# Reading a thioredoxin surface, one mutation at a time

How do you hold on to a protein surface that is greasy in one place, acidic in another, and lined in between with exposed backbone? That is the problem posed by this bacterial thioredoxin, a member of a family that reduces disulfide bonds in other proteins. The binder was a 74-residue minibinder, changed by a mutation or a few at a time, with each variant compared against the best design so far, the baseline. Structures and outcomes here were all computed, not measured, so real binding could turn out differently.

Target, thioredoxin: MQFKIPISYRQNSKRRFENMIKVLEKLEDFVAIIKEDKNVLVDFYATWCGPCRMMGRVMEEIEDEEKDITFLKVDTDEFPEIAQQFGVMSIPMMVPFKNGTRVHAVIDGAKEEVIMGALPEETFKEVLNDTFRA

Starting binder: QLKRNLSPKRKRYYKFQIINAFYNYEAGYRPPKQREFLKELVKRLSEAFSEEDLDEFFTEEEKELYYKYLKKLQ

In silico complex, binder last:
């Protein structure tokens, strides 16, 4: 079976739907995405947060290189109960999951509960490799 | 506690954590128990960073912000 797949910079998001940046819209989708996708990085953010917007741009710049990782963005103003459940005291805060199970982030060879704060692109890619692919 | 042998990468990561938390506080982000969180973070950072580390890893703006919260959260 063959069907036309539109490819443009606007359609780049369409080619990435299954393995890339997802914005949480409903609470039940949170658990479903974490269980469905092999590697999920949950990104707690808010629209007023400058460093969060910077991390969003970093994720957009690297998503073609990191197709095996789903970036699940959770707005802490829309989902305060999820944010409280995860103890989100500062944003951005990112939580890695592998095969439906929360794992430690690996930062400079050490295990961390979460990735806290905005990271430069090269540092972020190192952390993703060490956390998901080591 | 004071003799933690932190790599430059880990010091830079801790700096990002505290500066980011300060910016959240400046923006009005107030989750439950945030003040206790910030006090602990400032304390750990003050123990891990020497005066020389502050000069190496912090911009002047970041140092001013750090000292502001060090004083405010005592």

The target site is built mostly from loops. Trp48, Met89, Ile91 and Met116 offer hydrophobic surface, Asp108, Glu112 and Glu126 bring negative charge, and several backbone groups are open to hydrogen bonding. The starting binder met this mainly with its first helix. Lys9 and Arg10 faced the acids, Tyr13 sat on Ile107 and Leu119, and Asn20 and Asn24 reached Ser90 and Ile91. A loop carrying Tyr29 and Pro31, then Phe37 on the second helix, covered Met89.

## Trial 1: Lys9 to Gln, Tyr13 to Ile, Ala21 to Tyr

All three positions lie on the binder's first helix. Lys9 formed a salt bridge with the target's Glu126 and packed against Asp108. Tyr13 packed on Ile107 and Leu119 and hydrogen-bonded to the backbone of Val114 and Met116. Ala21 only grazed Ser90.

The effect of the three mutations on binding, judged against the baseline, was a predicted reduction, so the baseline stayed as it was. The model could not place this variant with confidence, which leaves no new contacts to read. Losing a positive charge beside two acids probably hurt, but the trial cannot separate the three changes.

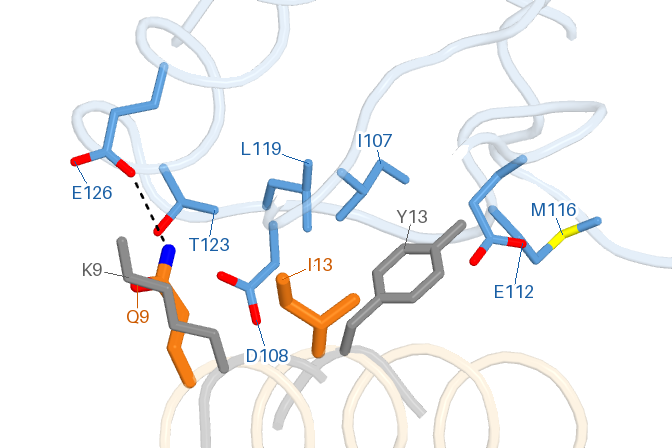
Close-up of Tyr13 to Ile and Lys9 to Gln near the target's Ile107, Asp108, Met116, Leu119 and Glu126, with old side chains gray, new ones orange and the target blue. Throughout, dashed lines are the polar contacts of just the one model drawn; the text follows the consensus of the predictions, so the two can differ.

## Trial 2: Asn24 to Leu, Phe37 to Tyr

On the first helix, Asn24 hydrogen-bonded to the target's Ser90 and to the backbone of Ile91, and packed on both. Phe37, on the second helix, packed on Met89 and Ser90.

Within the binder, this pair of changes was predicted to decrease affinity for the target, and neither was kept. Again the predicted pose was too uncertain to give contacts. Leucine's side chain cannot hydrogen-bond, a likely handicap here, although the share due to Phe37 to Tyr is unknown.

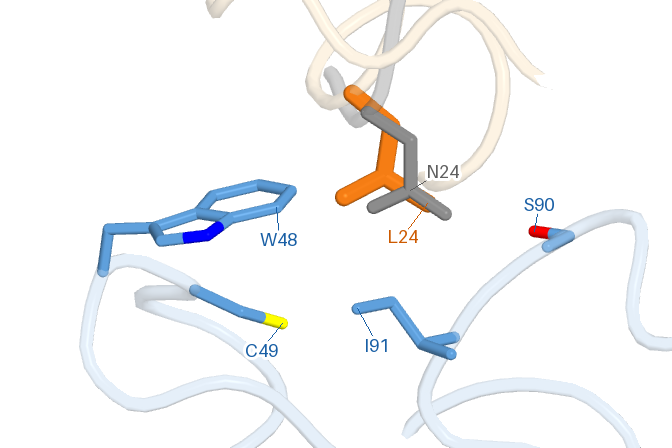
Close-up of Asn24 to Leu, with the target's Trp48, Cys49, Ser90 and Ile91.

## Trial 3: Tyr29 to Met

Tyr29 sits in the loop after the first helix. It packed on the target's Trp48 and Met89 and hydrogen-bonded to the backbone of Val88.

The mutation left the binder's predicted hold on the target much as it was, and the baseline was unchanged. Met29 gave up the hydrogen bond but packed on Ser90 and Ile91 as well as Trp48 and Met89. Wider hydrophobic contact may have made up for the lost polar one. Elsewhere, Arg10 no longer packed on Asp108.

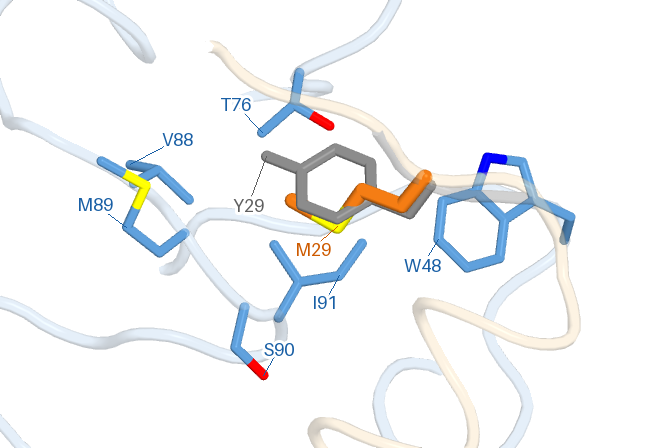
Close-up of Tyr29 to Met, with the target's Trp48, Val88, Met89, Ser90 and Ile91.

## Trial 4: Phe16 to Ile

Phe16, on the first helix, made only slight contact with the target's Ala118 and Pro120.

Phe16 to Ile was tried, and binding to the target rose, per the model. Ile16 became part of the baseline. It packed on Gly117, while Asn24 lost its packing on Ser90. The smaller side chain may simply suit this spot better than a bulky ring.

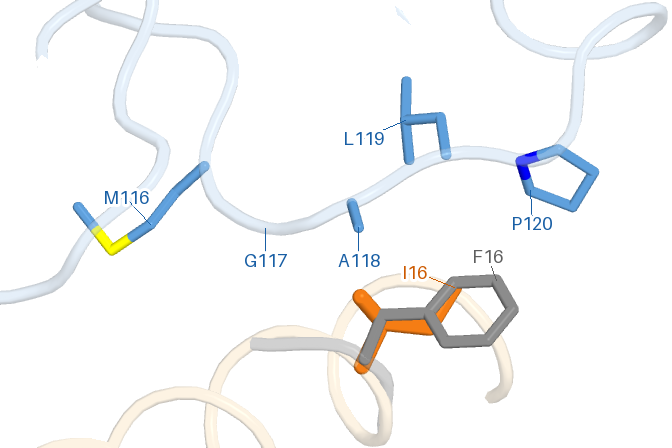
Close-up of Phe16 to Ile, with the target's Met116, Gly117, Ala118, Leu119 and Pro120.

## Trial 5: Tyr13 to Phe, Lys33 to Arg

In the new baseline, Tyr13 packed on the target's Ile107 and Leu119 and hydrogen-bonded to the backbone of Met116. Lys33, in the loop, had little contact with Met89.

The effect of the two mutations on binding, judged against the baseline, was a predicted reduction, and both were dropped. Phe13 kept the packing on Ile107 and Leu119 and added Thr123, but the hydrogen bond was gone. Arg33 touched Met89 as lightly as Lys33 had. Phenylalanine differs from tyrosine only by lacking the hydroxyl, so that loss is the likelier cause, though not an isolated one.

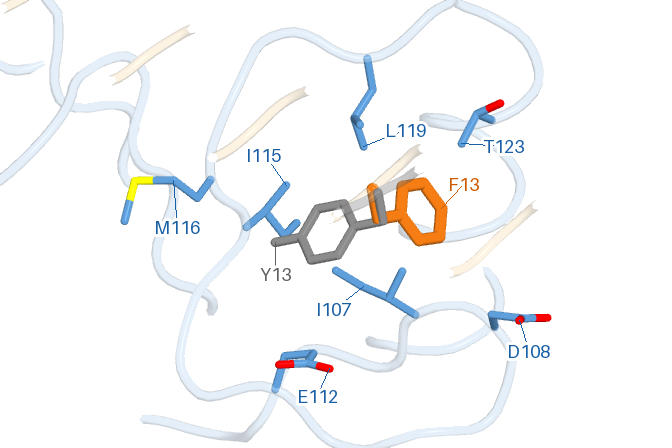
Close-up of Tyr13 to Phe, with the target's Ile107, Met116, Leu119 and Thr123.

## Trial 6: Arg10 to Lys

Arg10, on the first helix, formed a salt bridge with the target's Glu112, hydrogen-bonded to the backbone of Ile107 and packed on Asp108.

Within the binder, this change was predicted to decrease affinity for the target, so Arg10 stayed. Lys10 kept only the packing on Asp108, even as Asn24 gained packing on Ile91. Both side chains are positively charged, so charge alone seems not to be enough. Arginine's larger head group, with more hydrogen-bonding capacity, probably matters.

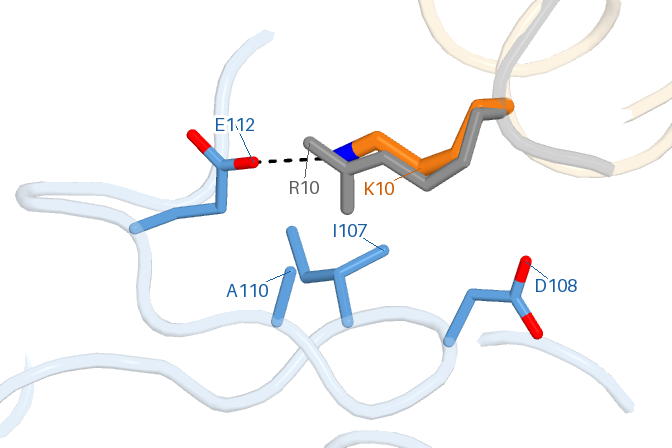
Close-up of Arg10 to Lys, with the target's Ile107, Asp108, Ala110 and Glu112.

## Trial 7: Gln17 to Lys, Asn20 to Thr

Gln17 packed on the target's Met116. Asn20, one turn along the first helix, packed on Gly117 and hydrogen-bonded to the backbone of Ile91.

The pair left the binder's predicted hold on the target tighter than the baseline's, and both mutations were carried forward. Lys17 still packed on Met116 and Thr20 on Gly117, without the hydrogen bond to Ile91. In the loop, Lys33 gained packing on Met89, while Tyr29 lost both that packing and its hydrogen bond to Val88. The listed contacts do not explain the gain, and the two changes were not tested apart.

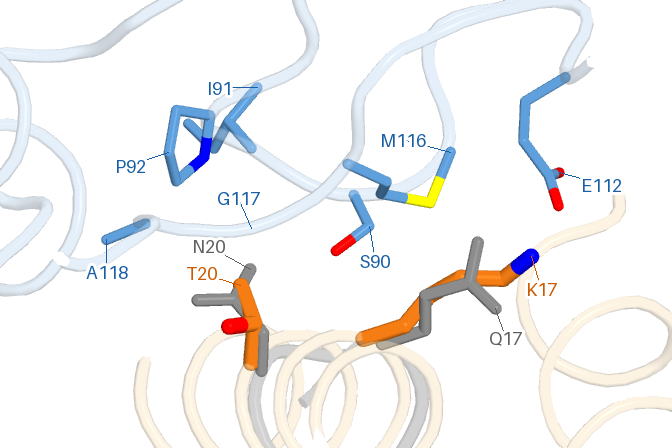
Close-up of Asn20 to Thr and Gln17 to Lys, with the target's Ser90, Ile91, Met116 and Gly117.

## Trial 8: Tyr29 to Phe, Gln34 to Val

Tyr29 now packed on the target's Trp48 and Ser90. Gln34, at the second helix, brushed Met89.

Both mutations were tried together, and binding to the target held steady, per the model; the baseline did not move. Phe29 packed on Trp48, Ser90 and Met89, Val34 made the same faint contact as Gln34, and Lys33 lost its packing on Met89. With no hydrogen bond at Tyr29 in this baseline, the hydroxyl may have had little to offer.

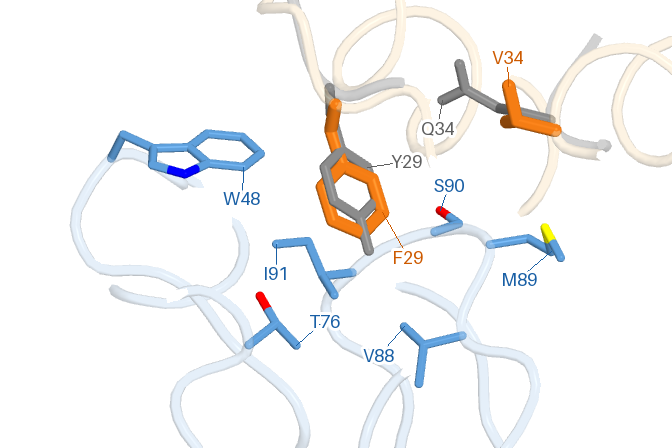
Close-up of Tyr29 to Phe and Gln34 to Val, with the target's Trp48, Val88, Met89, Ser90 and Ile91.

## Trial 9: Leu2 to Ser, Tyr29 to Phe

Leu2, in the loop at the start of the binder, had no steady contact with the target. Tyr29 again packed on Trp48 and Ser90.

The effect of this pair on binding, judged against the baseline, was a predicted reduction, and neither was kept. Phe29 packed on Trp48, Met89, Ser90 and Ile91, Ser2 touched nothing steadily, and Lys33 lost Met89. The contacts do not account for the drop. Swapping a hydrophobic residue for a polar one at position 2 may have disturbed the binder itself, but that is a guess.

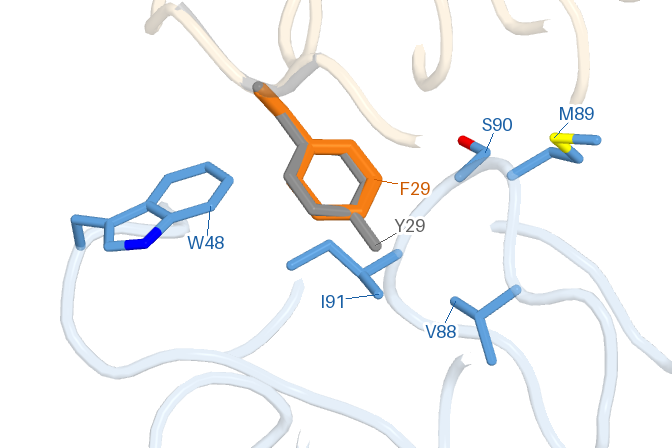
Close-up of Tyr29 to Phe, with the target's Trp48, Val88, Met89, Ser90 and Ile91.

## Trial 10: Ile18 to Val, Arg30 to Lys, Ala48 to Leu

None of these residues had steady contact with the target. Ile18 is on the first helix, Arg30 in the loop and Ala48 on the second helix.

Within the binder, the three changes together were predicted to increase affinity for the target, and all three joined the baseline. The new residues did not touch the target either, and Lys33 lost its packing on Met89. The contacts offer no explanation; any benefit may come through the binder's own structure.

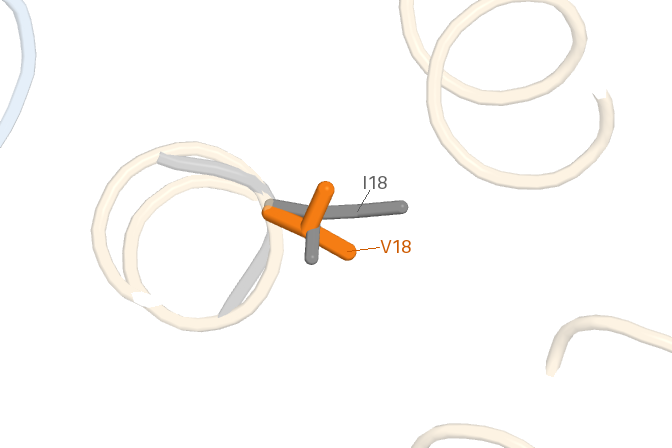
Close-up of Ile18 to Val, where no target residue is close enough to be drawn.

## Trial 11: Arg12 to Gln

Arg12 is on the first helix but had no steady contact with the target.

The mutation left the binder's predicted hold on the target as it was, and Arg12 remained in the baseline. Gln12 made no steady contact either, which fits a position where this loss of charge matters little.

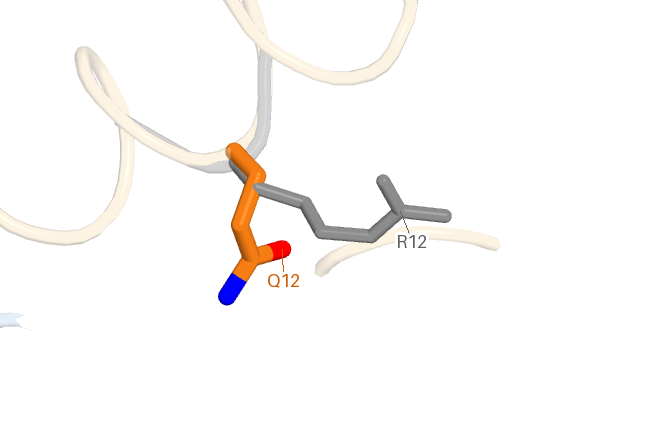
Close-up of Arg12 to Gln, where no target residue is close enough to be drawn.

## Trial 12: Arg10 to Ala, Tyr13 to Arg, Ala27 to Ile

Arg10 held its salt bridge to the target's Glu112 and its hydrogen bond to the backbone of Ile107, and packed on Asp108 and Ala110. Tyr13 packed on Ile107, Glu112 and Leu119 and hydrogen-bonded to the backbone of Met116. Ala27, near the end of the first helix, packed on Trp48.

All three were tried at once, and binding to the target dropped sharply, per the model. The baseline stayed put. No trustworthy pose came out, so the new contacts are unknown. Alanine can supply neither the charge nor the side-chain hydrogen bonds of Arg10, a probable part of the loss, but the three effects remain tangled.

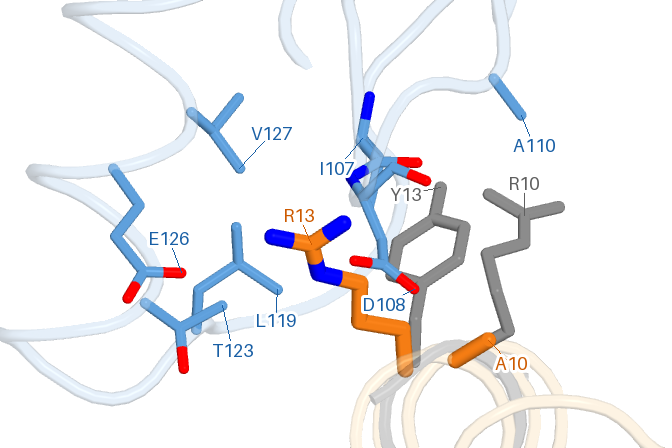
Close-up of Tyr13 to Arg and Arg10 to Ala, laid onto the earlier design's pose, with the target's Ile107, Asp108, Ala110, Leu119 and Glu126.

## Trial 13: Ala27 to Lys, Gln34 to Val

Ala27 packed on the target's Trp48, and Gln34 made marginal contact with Met89.

The effect of the pair on binding, judged against the baseline, was a predicted improvement, and both were carried forward. Lys27 still packed on Trp48, and Val34 stayed at the fringe of Met89. Nearby, the backbone of Ala21 gained a hydrogen bond to Ser90, and Tyr29 packed on Met89 once more. Lysine's long chain may offer Trp48 more surface than alanine's methyl group, though the two mutations were not separated.

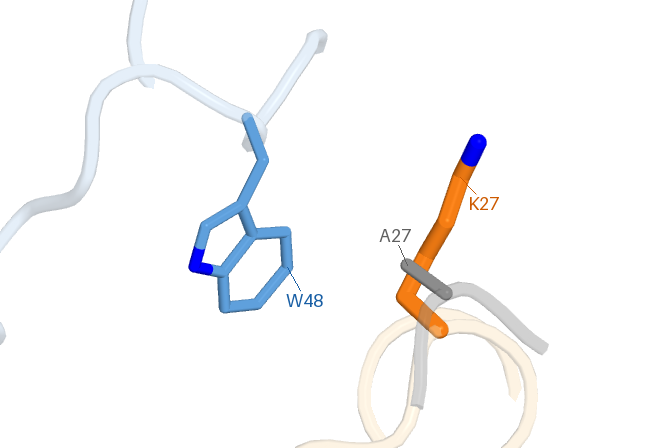
Close-up of Ala27 to Lys beside the target's Trp48.

## Trial 14: Arg10 to Lys, Ala21 to Asn

Arg10 had its full set of contacts with Ile107, Asp108, Ala110 and Glu112. Ala21 hydrogen-bonded to the target's Ser90 through its own backbone.

Within the binder, this pair was predicted to decrease affinity for the target by a large margin, and it was set aside. The pose was again unreliable. Arg10 to Lys had already been unfavorable alone, so it probably contributed, but how much Asn21 added cannot be told.

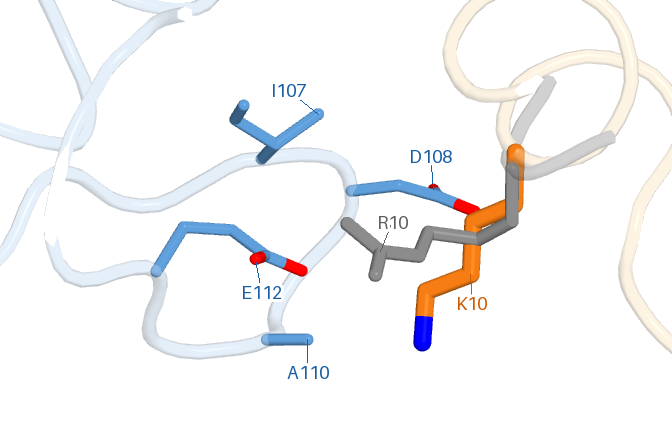
Close-up of Arg10 to Lys, with the target's Ile107, Asp108, Ala110 and Glu112.

## Trial 15: Tyr23 to Gln, Glu60 to Pro

Tyr23, on the first helix, packed on the target's Pro51. Glu60, on the fourth helix, had no steady contact with the target.

The two changes left the binder's predicted hold on the target about as it was, and the baseline was kept. Gln23 had only a faint touch on Pro51, and Pro60 had none. Tyr29 gained packing on Ser90, while Phe37 lost its own there and Ala21 lost its backbone hydrogen bond. The packing on Pro51 may be worth little, unless the two mutations offset each other.

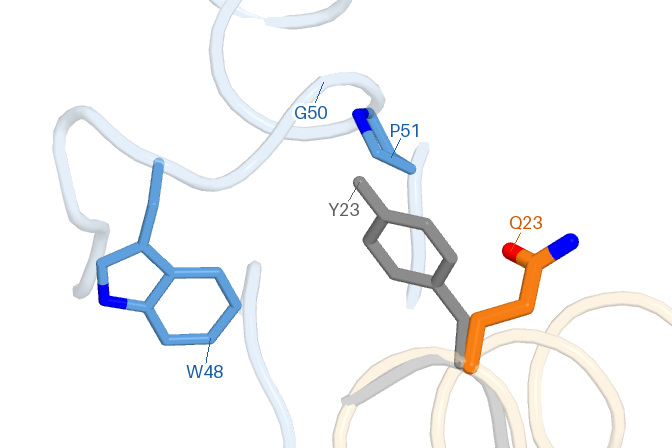
Close-up of Tyr23 to Gln, with the target's Trp48, Gly50 and Pro51.

## Trial 16: Pro32 to Gly

Pro32, in the loop between the first two helices, came only just within reach of the target's Met89.

The mutation was tried, and binding to the target dropped, per the model, so Pro32 stayed. Gly32 was just as marginal against Met89, so contacts do not explain the result. Glycine is far more flexible than proline, and a looser loop is one plausible reason.

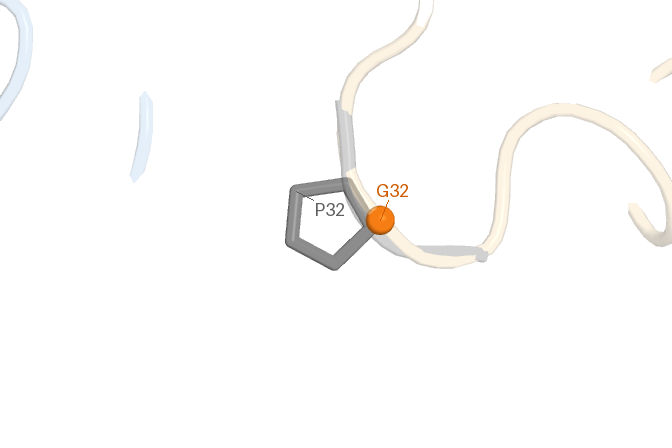
Close-up of Pro32 to Gly, where no target residue is close enough to be drawn.

## The final design

The best design was the baseline left by Trial 13. It carries Ile16, Lys17, Val18, Thr20, Lys27, Lys30, Val34 and Leu48, and its predicted binding is far better than the starting binder's.

Final binder: QLKRNLSPKRKRYYKIKVITAFYNYEKGYKPPKVREFLKELVKRLSELFSEEDLDEFFTEEEKELYYKYLKKLQ

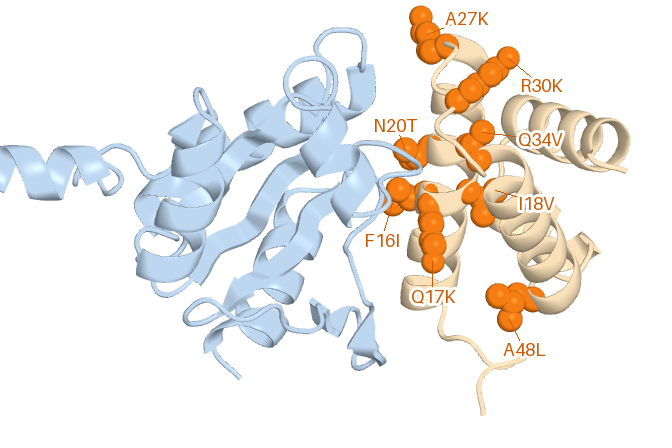
The whole final complex, with the target pale blue, the binder pale orange and the side chains that differ from the start shown as orange spheres.

## What this target wants from a binder

The predictions favor a first helix that does most of the work. Its clearest demand is arginine at position 10, facing Glu112, Asp108 and the backbone of Ile107: lysine was worse alone, and both other trials that changed Arg10 lost heavily. Position 13 favors tyrosine, which combines a ring for Ile107 and Leu119 with a hydroxyl for the backbone of Met116. Isoleucine, phenylalanine and arginine all appeared in losing trials there, though never alone.

Lysine at position 9, opposite Asp108 and Glu126, and asparagine at position 24, beside Ser90 and Ile91, also look worth keeping. Each was replaced only once, in company, so the evidence is softer. Ala21 is similar: tyrosine and asparagine there both came in losing combinations.

Against Gly117, the predictions favor isoleucine over phenylalanine at position 16, a change tested alone. Lys17 with Thr20, and Lys27 with Val34, did well as pairs. Val34 had been neutral alongside Phe29, which hints that Lys27 matters more, without proving it.

Position 29 looks more forgiving, since methionine was neutral and phenylalanine was neutral in one pairing and part of a loss in another. What it seems to need is hydrophobic surface for Trp48 and Met89. Pro32 is better left alone than turned into glycine.

The things to avoid, then, are giving up positive charge near the acids, trading away side chains that hydrogen-bond to the target's backbone, and loosening the loop. Residues that never touch the target deserve attention too, because the trio at positions 18, 30 and 48 brought a predicted gain that the interface alone does not explain.